Tuning an antibody Fv against a Paraburkholderia Fis family transcriptional regulator

Target: MAQMKQRRLSREMLLPLPVQKARALSLEYHLSLSVLAAGDGSFDQAATLLQAIWHARFLAGREDVNAEHLAAAESALDAITSRVDAGEAWTVTGAERTAIAGGLSIHDQLTAREPYHRFVAAWAQIQHLARESQETST

Starting Fv: VH: QVQLQESGPGLVKPSQTLSLTCTVSAYSINPNLNWNWIRQHPGKGLEWIGYINNDGKTNYNPSLKSRVTISRDTSKNQFSLKLSSVTAADTAVYYCARLKPQLYFGSWGQGTTLTVSS VL: DIQMTQSPSSLSASVGDRVTITCRASQNLYIFLAWYQQKPGKVPKPLIYSSSRLVSGVPSRFSGSGSGTDFTLTISSLQPEDVATYFCHQHISKHATFGAGTKLELK

Modelled complex:
Amino acid sequence: MAQMKQRRLSREMLLPLPVQKARALSLEYHLSLSVLAAGDGSFDQAATLLQAIWHARFLAGREDVNAEHLAAAESALDAITSRVDAGEAWTVTGAERTAIAGGLSIHDQLTAREPYHRFVAAWAQIQHLARESQETST
Amino acid sequence: QVQLQESGPGLVKPSQTLSLTCTVSAYSINPNLNWNWIRQHPGKGLEWIGYINNDGKTNYNPSLKSRVTISRDTSKNQFSLKLSSVTAADTAVYYCARLKPQLYFGSWGQGTTLTVSS
Amino acid sequence: DIQMTQSPSSLSASVGDRVTITCRASQNLYIFLAWYQQKPGKVPKPLIYSSSRLVSGVPSRFSGSGSGTDFTLTISSLQPEDVATYFCHQHISKHATFGAGTKLELK
């Protein structure tokens, strides 16, 4: 096994996600936030937004300068879902909306900048969670 | 406040099937929630039994899988645990709990004690 | 399945002490570990999620750290009401698991 080496990445994997796909993804997340903020949310939107924030954290790494903003976005989502868990309506404060939108903007920037192979590697950490929750059907 | 309430027989004889129901009183069920059964033996820690999500998907603790069935009745906002062939080792407090997308149990029932005794 | 090993199994500390409890997972959890507090006769109460994020309403003297397989719960200044059993928990896999618990007592 001394000669096992990582295969050279294809040209497509060295480039960022194509602009049209990045824009579509960004629209999905920002729309999810708008639905949540309008009071029409569900745990589906909260989960979608949380996965975007986690993806940004893994894509940026632990020592990124954006770490505090991503943490604030995650904390805002927990506060919103904790109020709903306590029986309150789906509400989003102005500060919470700003924190989540800031996290989504960081995700937009990283998606536009980072090579596709890093996008996929970071997403694999999240996909493990999604794959496990989908394994059993009745 | 979200309320989860366990109900069940309290006492069951060995070899019988335990049947517990959890009633959810605060909101309708959606696909990103999963509903869990967790138990705690006297003086011991927590043991996860299994879950069902709102689309009917289940996963069970491998050590219990051959004896466990979790089902749901969305019209009643209820989900149920059946544990077959019980023994004294199944004596525990049984909790129902809801898993948040953040991967922690945010809501717990108050627990119902099941005693398996001849 | 993922095994969760907590240490110590019990400890005694005085009011004002810094308390540290550890949890080791048999597989990489990334950051996806939660901590719970359970007082005698009560249901478990969540404290920490995603390794280090405080659940809403939990006092700031509680903190969590770690990633991968090694995680720590810290109480910066123990209060009398913190006497409880503490559990770590993962649900990153399809089979959730809990640590065996750490019983914290006052001296």

The site is mostly helical, with hydrophobic residues such as Phe43, Trp54, Phe58 and Leu129 alongside the acidic Glu74, Asp78 and Asp85. Binder residues are marked VH or VL and numbered sequentially along each chain; unmarked residues are the target's. All structures and changes in binding are computed, not measured. Each step is compared with the template, the best design so far.

Step 1 puts leucine in place of VH Tyr104 and arginine in place of VH Ser107: predicted binding worsens sharply. The CDR-H3 tyrosine lies against Asp78 and hydrogen-bonds to it, while the serine only grazes Asp85. Leucine cannot make that bond, a plausible cost, but the variant has no reliable pose to check.

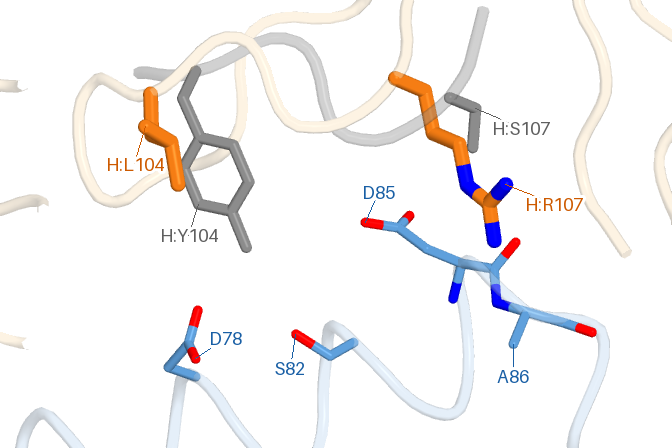
Leucine at VH 104 and arginine at VH 107 near Asp78 and Asp85, with old side chains gray, new ones orange and target residues blue. The close-ups each come from a single predicted structure, whose polar contacts are dashed; the text follows the consensus of the predictions, so the two can differ.

If you put tyrosine in place of VL Phe32 and leucine in place of VL Ser56, predicted binding goes far down. The CDR-L1 phenylalanine nestles against Trp54, Phe58 and Leu129; the serine hardly reaches Asp78. A hydroxyl may be unwelcome in that hydrophobic patch, though the modelled complex is too uncertain to say.

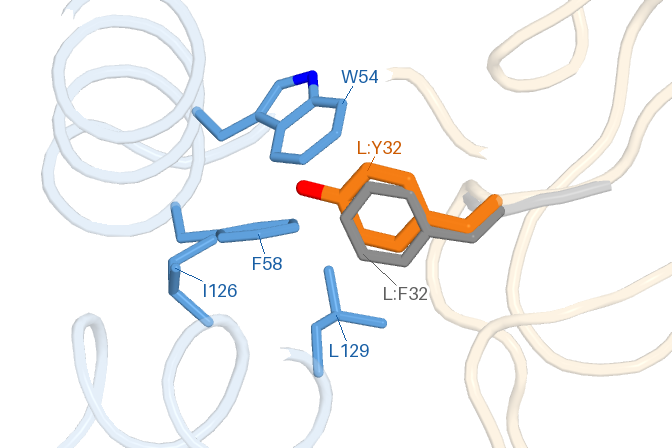
Tyrosine at VL 32, overlaid on the template's pose, with Trp54, Phe58 and Leu129.

Next come serine in place of VH Gly56 and serine in place of VL Arg53. The predicted hold is much looser. The CDR-L2 arginine sits unfavorably near Arg57, but it also covers Ala71 and salt-bridges Glu74. Serine barely reaches either and is probably too small. VH 56 makes no steady contact before or after, although losing glycine could strain its loop.

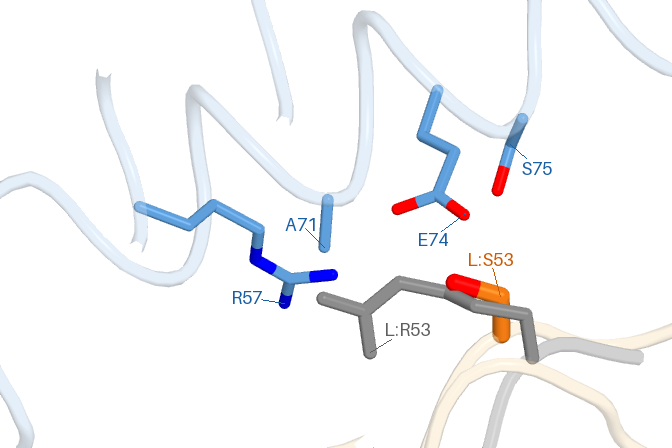
Serine at VL 53 with Arg57, Ala71, Glu74 and Ser75.

Step 4 tries aspartate in place of VH Asn53 and alanine in place of VH Gly106, and predicted binding worsens greatly. The asparagine has no steady contact, and the glycine only brushes Asp85. No dependable pose emerges, and the contacts don't explain the loss.

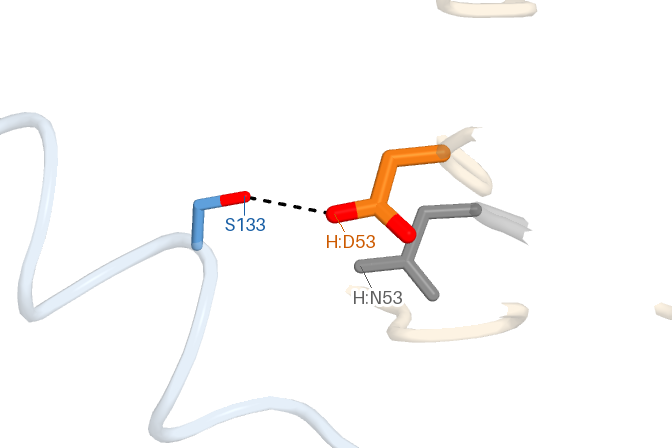
Aspartate at VH 53 with Ser133.

With phenylalanine in place of VH Pro101 and phenylalanine in place of VL Arg53, predicted binding drops steeply. The CDR-H3 proline rests on Phe43, and the arginine pairs with Glu74. Either ring might be too bulky, but the variant cannot be placed with confidence.

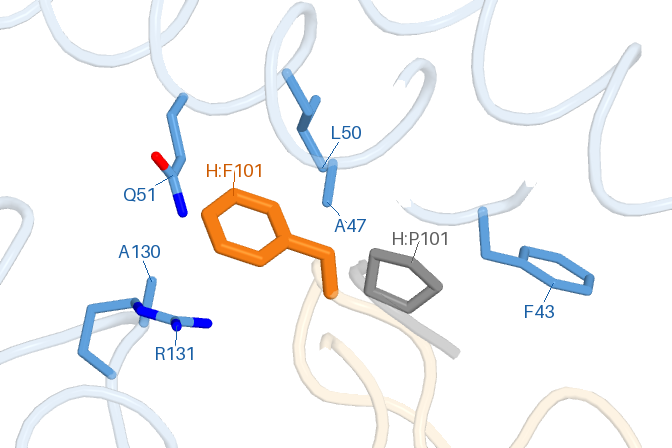
Phenylalanine at VH 101 with Phe43, Ala47 and Leu50.

Step 6 brings isoleucine in place of VL Phe32 and serine in place of VL Lys94. The computed hold is far looser. Isoleucine keeps Trp54 and Phe58 but no longer reaches Leu129. In CDR-L3, serine gives up the lysine's salt bridge to Glu135 and backbone hydrogen bond to Glu132. Either loss could matter.

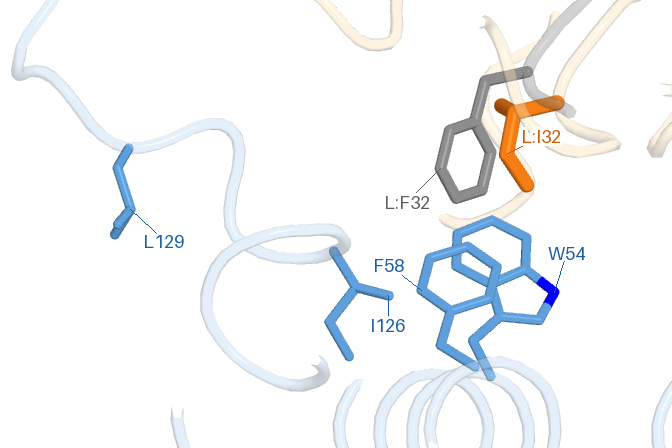
Isoleucine at VL 32 with Trp54, Phe58 and Leu129.

Step 7 uses isoleucine in place of VL Arg53 and aspartate in place of VL Ser93: predicted binding improves greatly. Isoleucine sacrifices the salt bridge, but removes the positive charge near Arg57 and fits against Ala71, Glu74 and Ser75. Since serine also removes that charge, the packing probably matters. VL 93 barely meets Glu132 either way, so isoleucine is the likelier contributor, though it isn't tested alone. Elsewhere, VL Tyr49 gains a hydrogen bond to Asp78, and the VH N-terminus loses its backbone bonds to Asp85 and Ala86. This becomes the template.

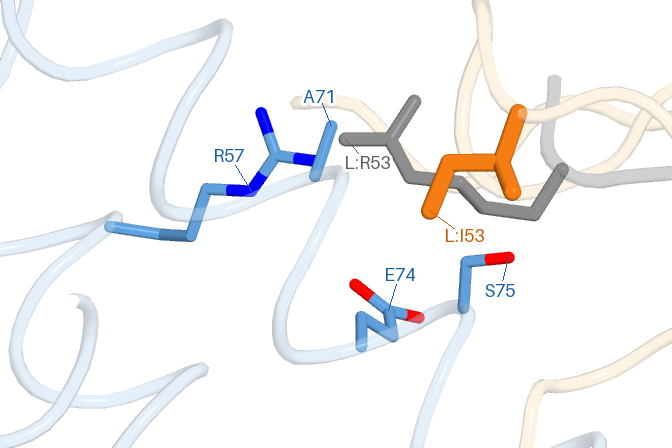
Isoleucine at VL 53 with Arg57, Ala71, Glu74 and Ser75.

If you now put histidine in place of VL Phe32 and arginine in place of VL Tyr49, predicted binding goes far down. Histidine is more polar than the ring it replaces against Trp54 and Phe58. Arginine might seem suited to Glu74 and Asp78, but it displaces a framework tyrosine already lying across both. Without a trustworthy pose, these remain guesses.

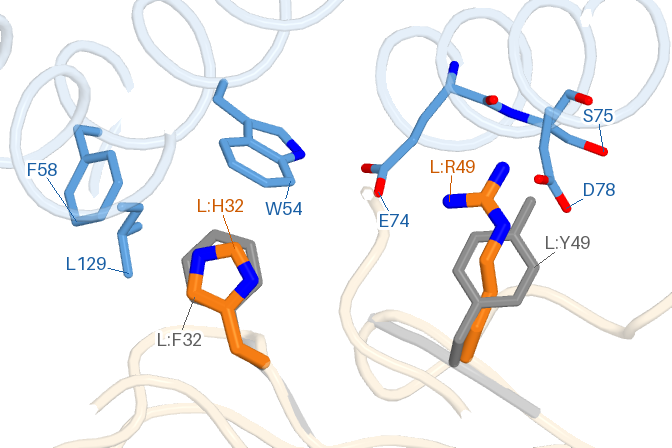
Arginine at VL 49 and histidine at VL 32, overlaid on the template's pose, with Trp54, Phe58, Glu74 and Asp78.

Step 9 has phenylalanine in place of VH Lys57 and isoleucine in place of VH Pro101. The predicted hold is about the same. Phenylalanine meets Thr136 as lysine does. Isoleucine reaches Phe43, Ala46 and Leu50, where this template's proline only skims Leu50 and Trp54. However, VH Pro31 leaves Phe43 and VL Tyr49 loses its bond to Asp78, so gains and losses may cancel. The template stays.

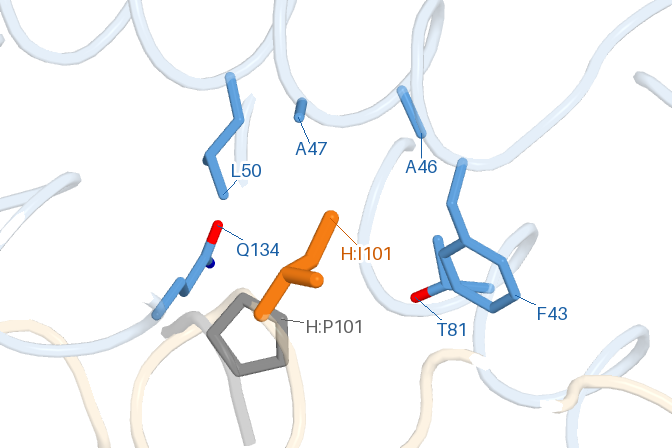
Isoleucine at VH 101 with Phe43, Ala46 and Leu50.

For histidine in place of VH Tyr104 and tyrosine in place of VL Asp93, predicted binding worsens. The shorter histidine barely reaches Asp78, losing both packing and hydrogen bond, while VL 93 remains peripheral. Together with step 1, this suggests that Asp78 needs tyrosine's reach and hydroxyl.

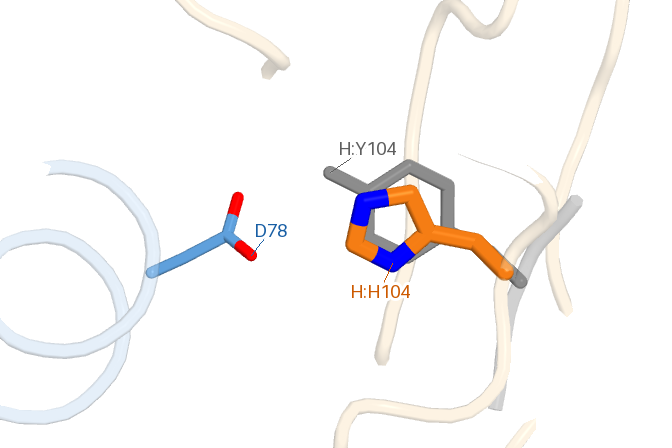
Histidine at VH 104 with Asp78.

Put phenylalanine in place of VH Pro31 and leucine in place of VL Ile53, and predicted binding goes down. The new CDR-H1 ring contacts Phe43 as proline does. Leucine keeps Glu74 but loses Ala71 and Ser75, and the pose shifts. Isoleucine's branching near the backbone may fit this helix better, though the lost proline could also be responsible.

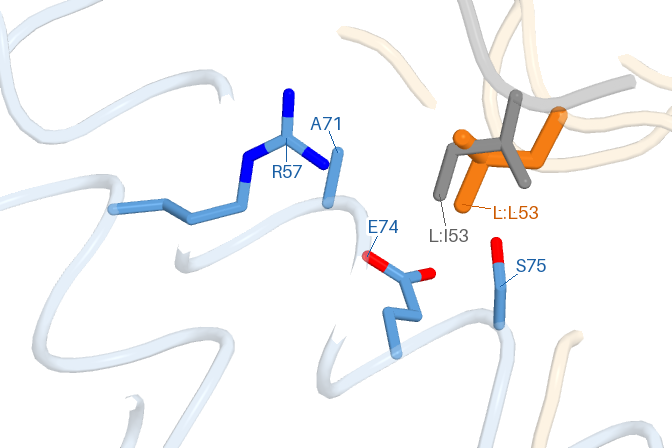
Leucine at VL 53 with Arg57, Ala71, Glu74 and Ser75.

Step 12 introduces histidine in place of VH Asn32 and phenylalanine in place of VL Ile31. The predicted hold is tighter. In this template the asparagine merely grazes Ala47 and Gln134; histidine lies against Phe43 and Ala47 and hydrogen-bonds to Asp44, suiting a spot that is part hydrophobic, part acidic. Phenylalanine extends isoleucine's contact with Arg57 to the aromatic Trp54 and Phe58. Both may help, and both carry forward in the new template.

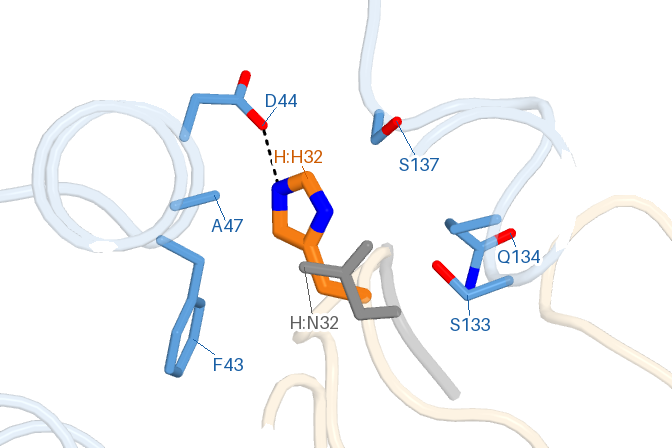
Histidine at VH 32 with Phe43, Asp44 and Ala47.

With arginine in place of VH Pro101 and aspartate in place of VL Ser50, predicted binding worsens sharply. The proline lightly touches the hydrophobic Leu50 and Trp54, poor company for a charge. The serine hydrogen-bonds to Glu74, which would probably repel aspartate, and makes a backbone hydrogen bond with Arg57. No convincing pose is available to test either idea.

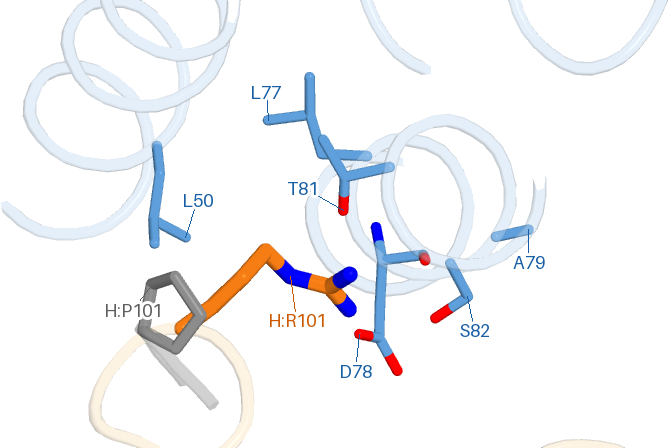
Arginine at VH 101, overlaid on the template's pose, with Leu50, Asp78 and Thr81.

If you put alanine in place of VH Leu103 and isoleucine in place of VL Phe31, predicted binding falls a long way. Restoring isoleucine keeps Arg57 and Phe58 but loses Trp54, consistent with a benefit from the ring. Alanine loses only a faint contact with Ser133, but the leucine might also support CDR-H3's shape.

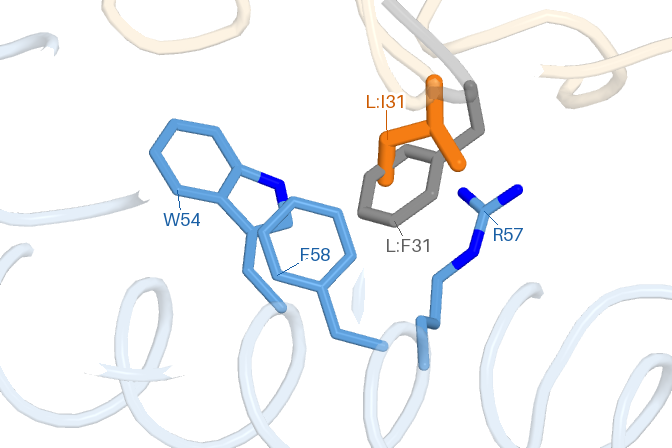
Isoleucine at VL 31 with Trp54, Arg57 and Phe58.

Step 15 takes leucine in place of VH Ile29 and valine in place of VL Ile92. The predicted hold is neither clearly tighter nor looser. VH 29 still only brushes Phe43, and valine still meets Leu129. These conservative replacements preserve their contacts, and the template stays.

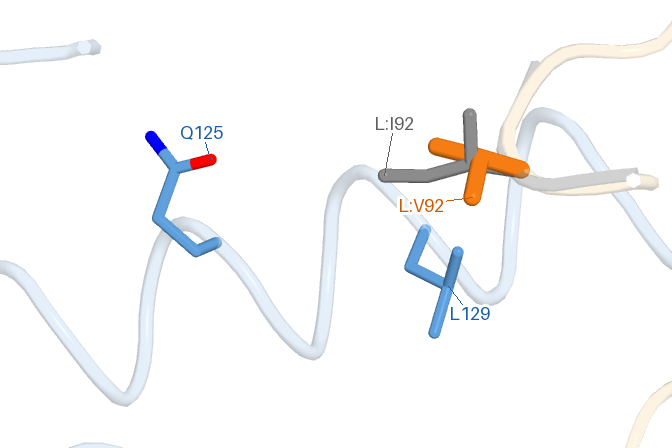
Valine at VL 92 with Gln125 and Leu129.

The best design overall comes from step 12 and carries VH His32, VL Phe31, VL Ile53 and VL Asp93. It is predicted to bind far better than the start, with a confidently modelled interface.

Final Fv: VH: QVQLQESGPGLVKPSQTLSLTCTVSAYSINPHLNWNWIRQHPGKGLEWIGYINNDGKTNYNPSLKSRVTISRDTSKNQFSLKLSSVTAADTAVYYCARLKPQLYFGSWGQGTTLTVSS VL: DIQMTQSPSSLSASVGDRVTITCRASQNLYFFLAWYQQKPGKVPKPLIYSSSILVSGVPSRFSGSGSGTDFTLTISSLQPEDVATYFCHQHIDKHATFGAGTKLELK

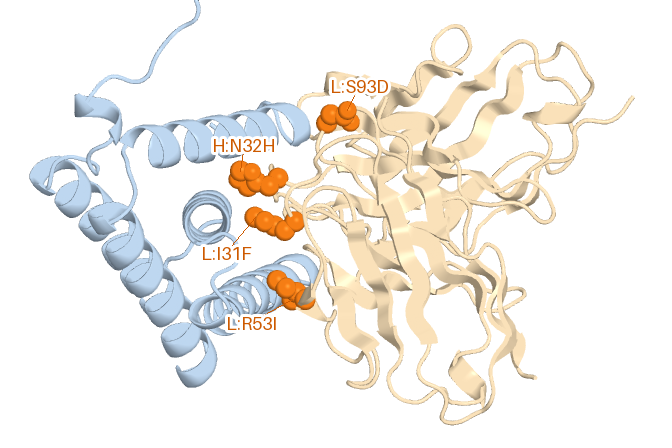
The final complex, with the target pale blue, the binder pale orange and side chains that differ from the start as orange spheres.

So what does this target want? Bearing in mind that every replacement comes paired, the predictions favor phenylalanines at VL 31 and 32 over Trp54 and Phe58, with isoleucine or valine at VL 92 against Leu129. They favor isoleucine at VL 53 along the Ala71 to Ser75 stretch, and histidine at VH 32 beside Phe43 and Asp44. The acidic residues are served by hydrogen-bond donors: VH Tyr104 and the salt-bridging VH Lys100 at Asp78, and VL Ser50 at Glu74, with VL Tyr49 lying across both acids.

The same predictions argue against smaller or more polar side chains at VL 32, shorter ones at VH 104, and new charges at VL 49 or 50. VH 101 accepts isoleucine, but variants with phenylalanine or arginine there fare poorly.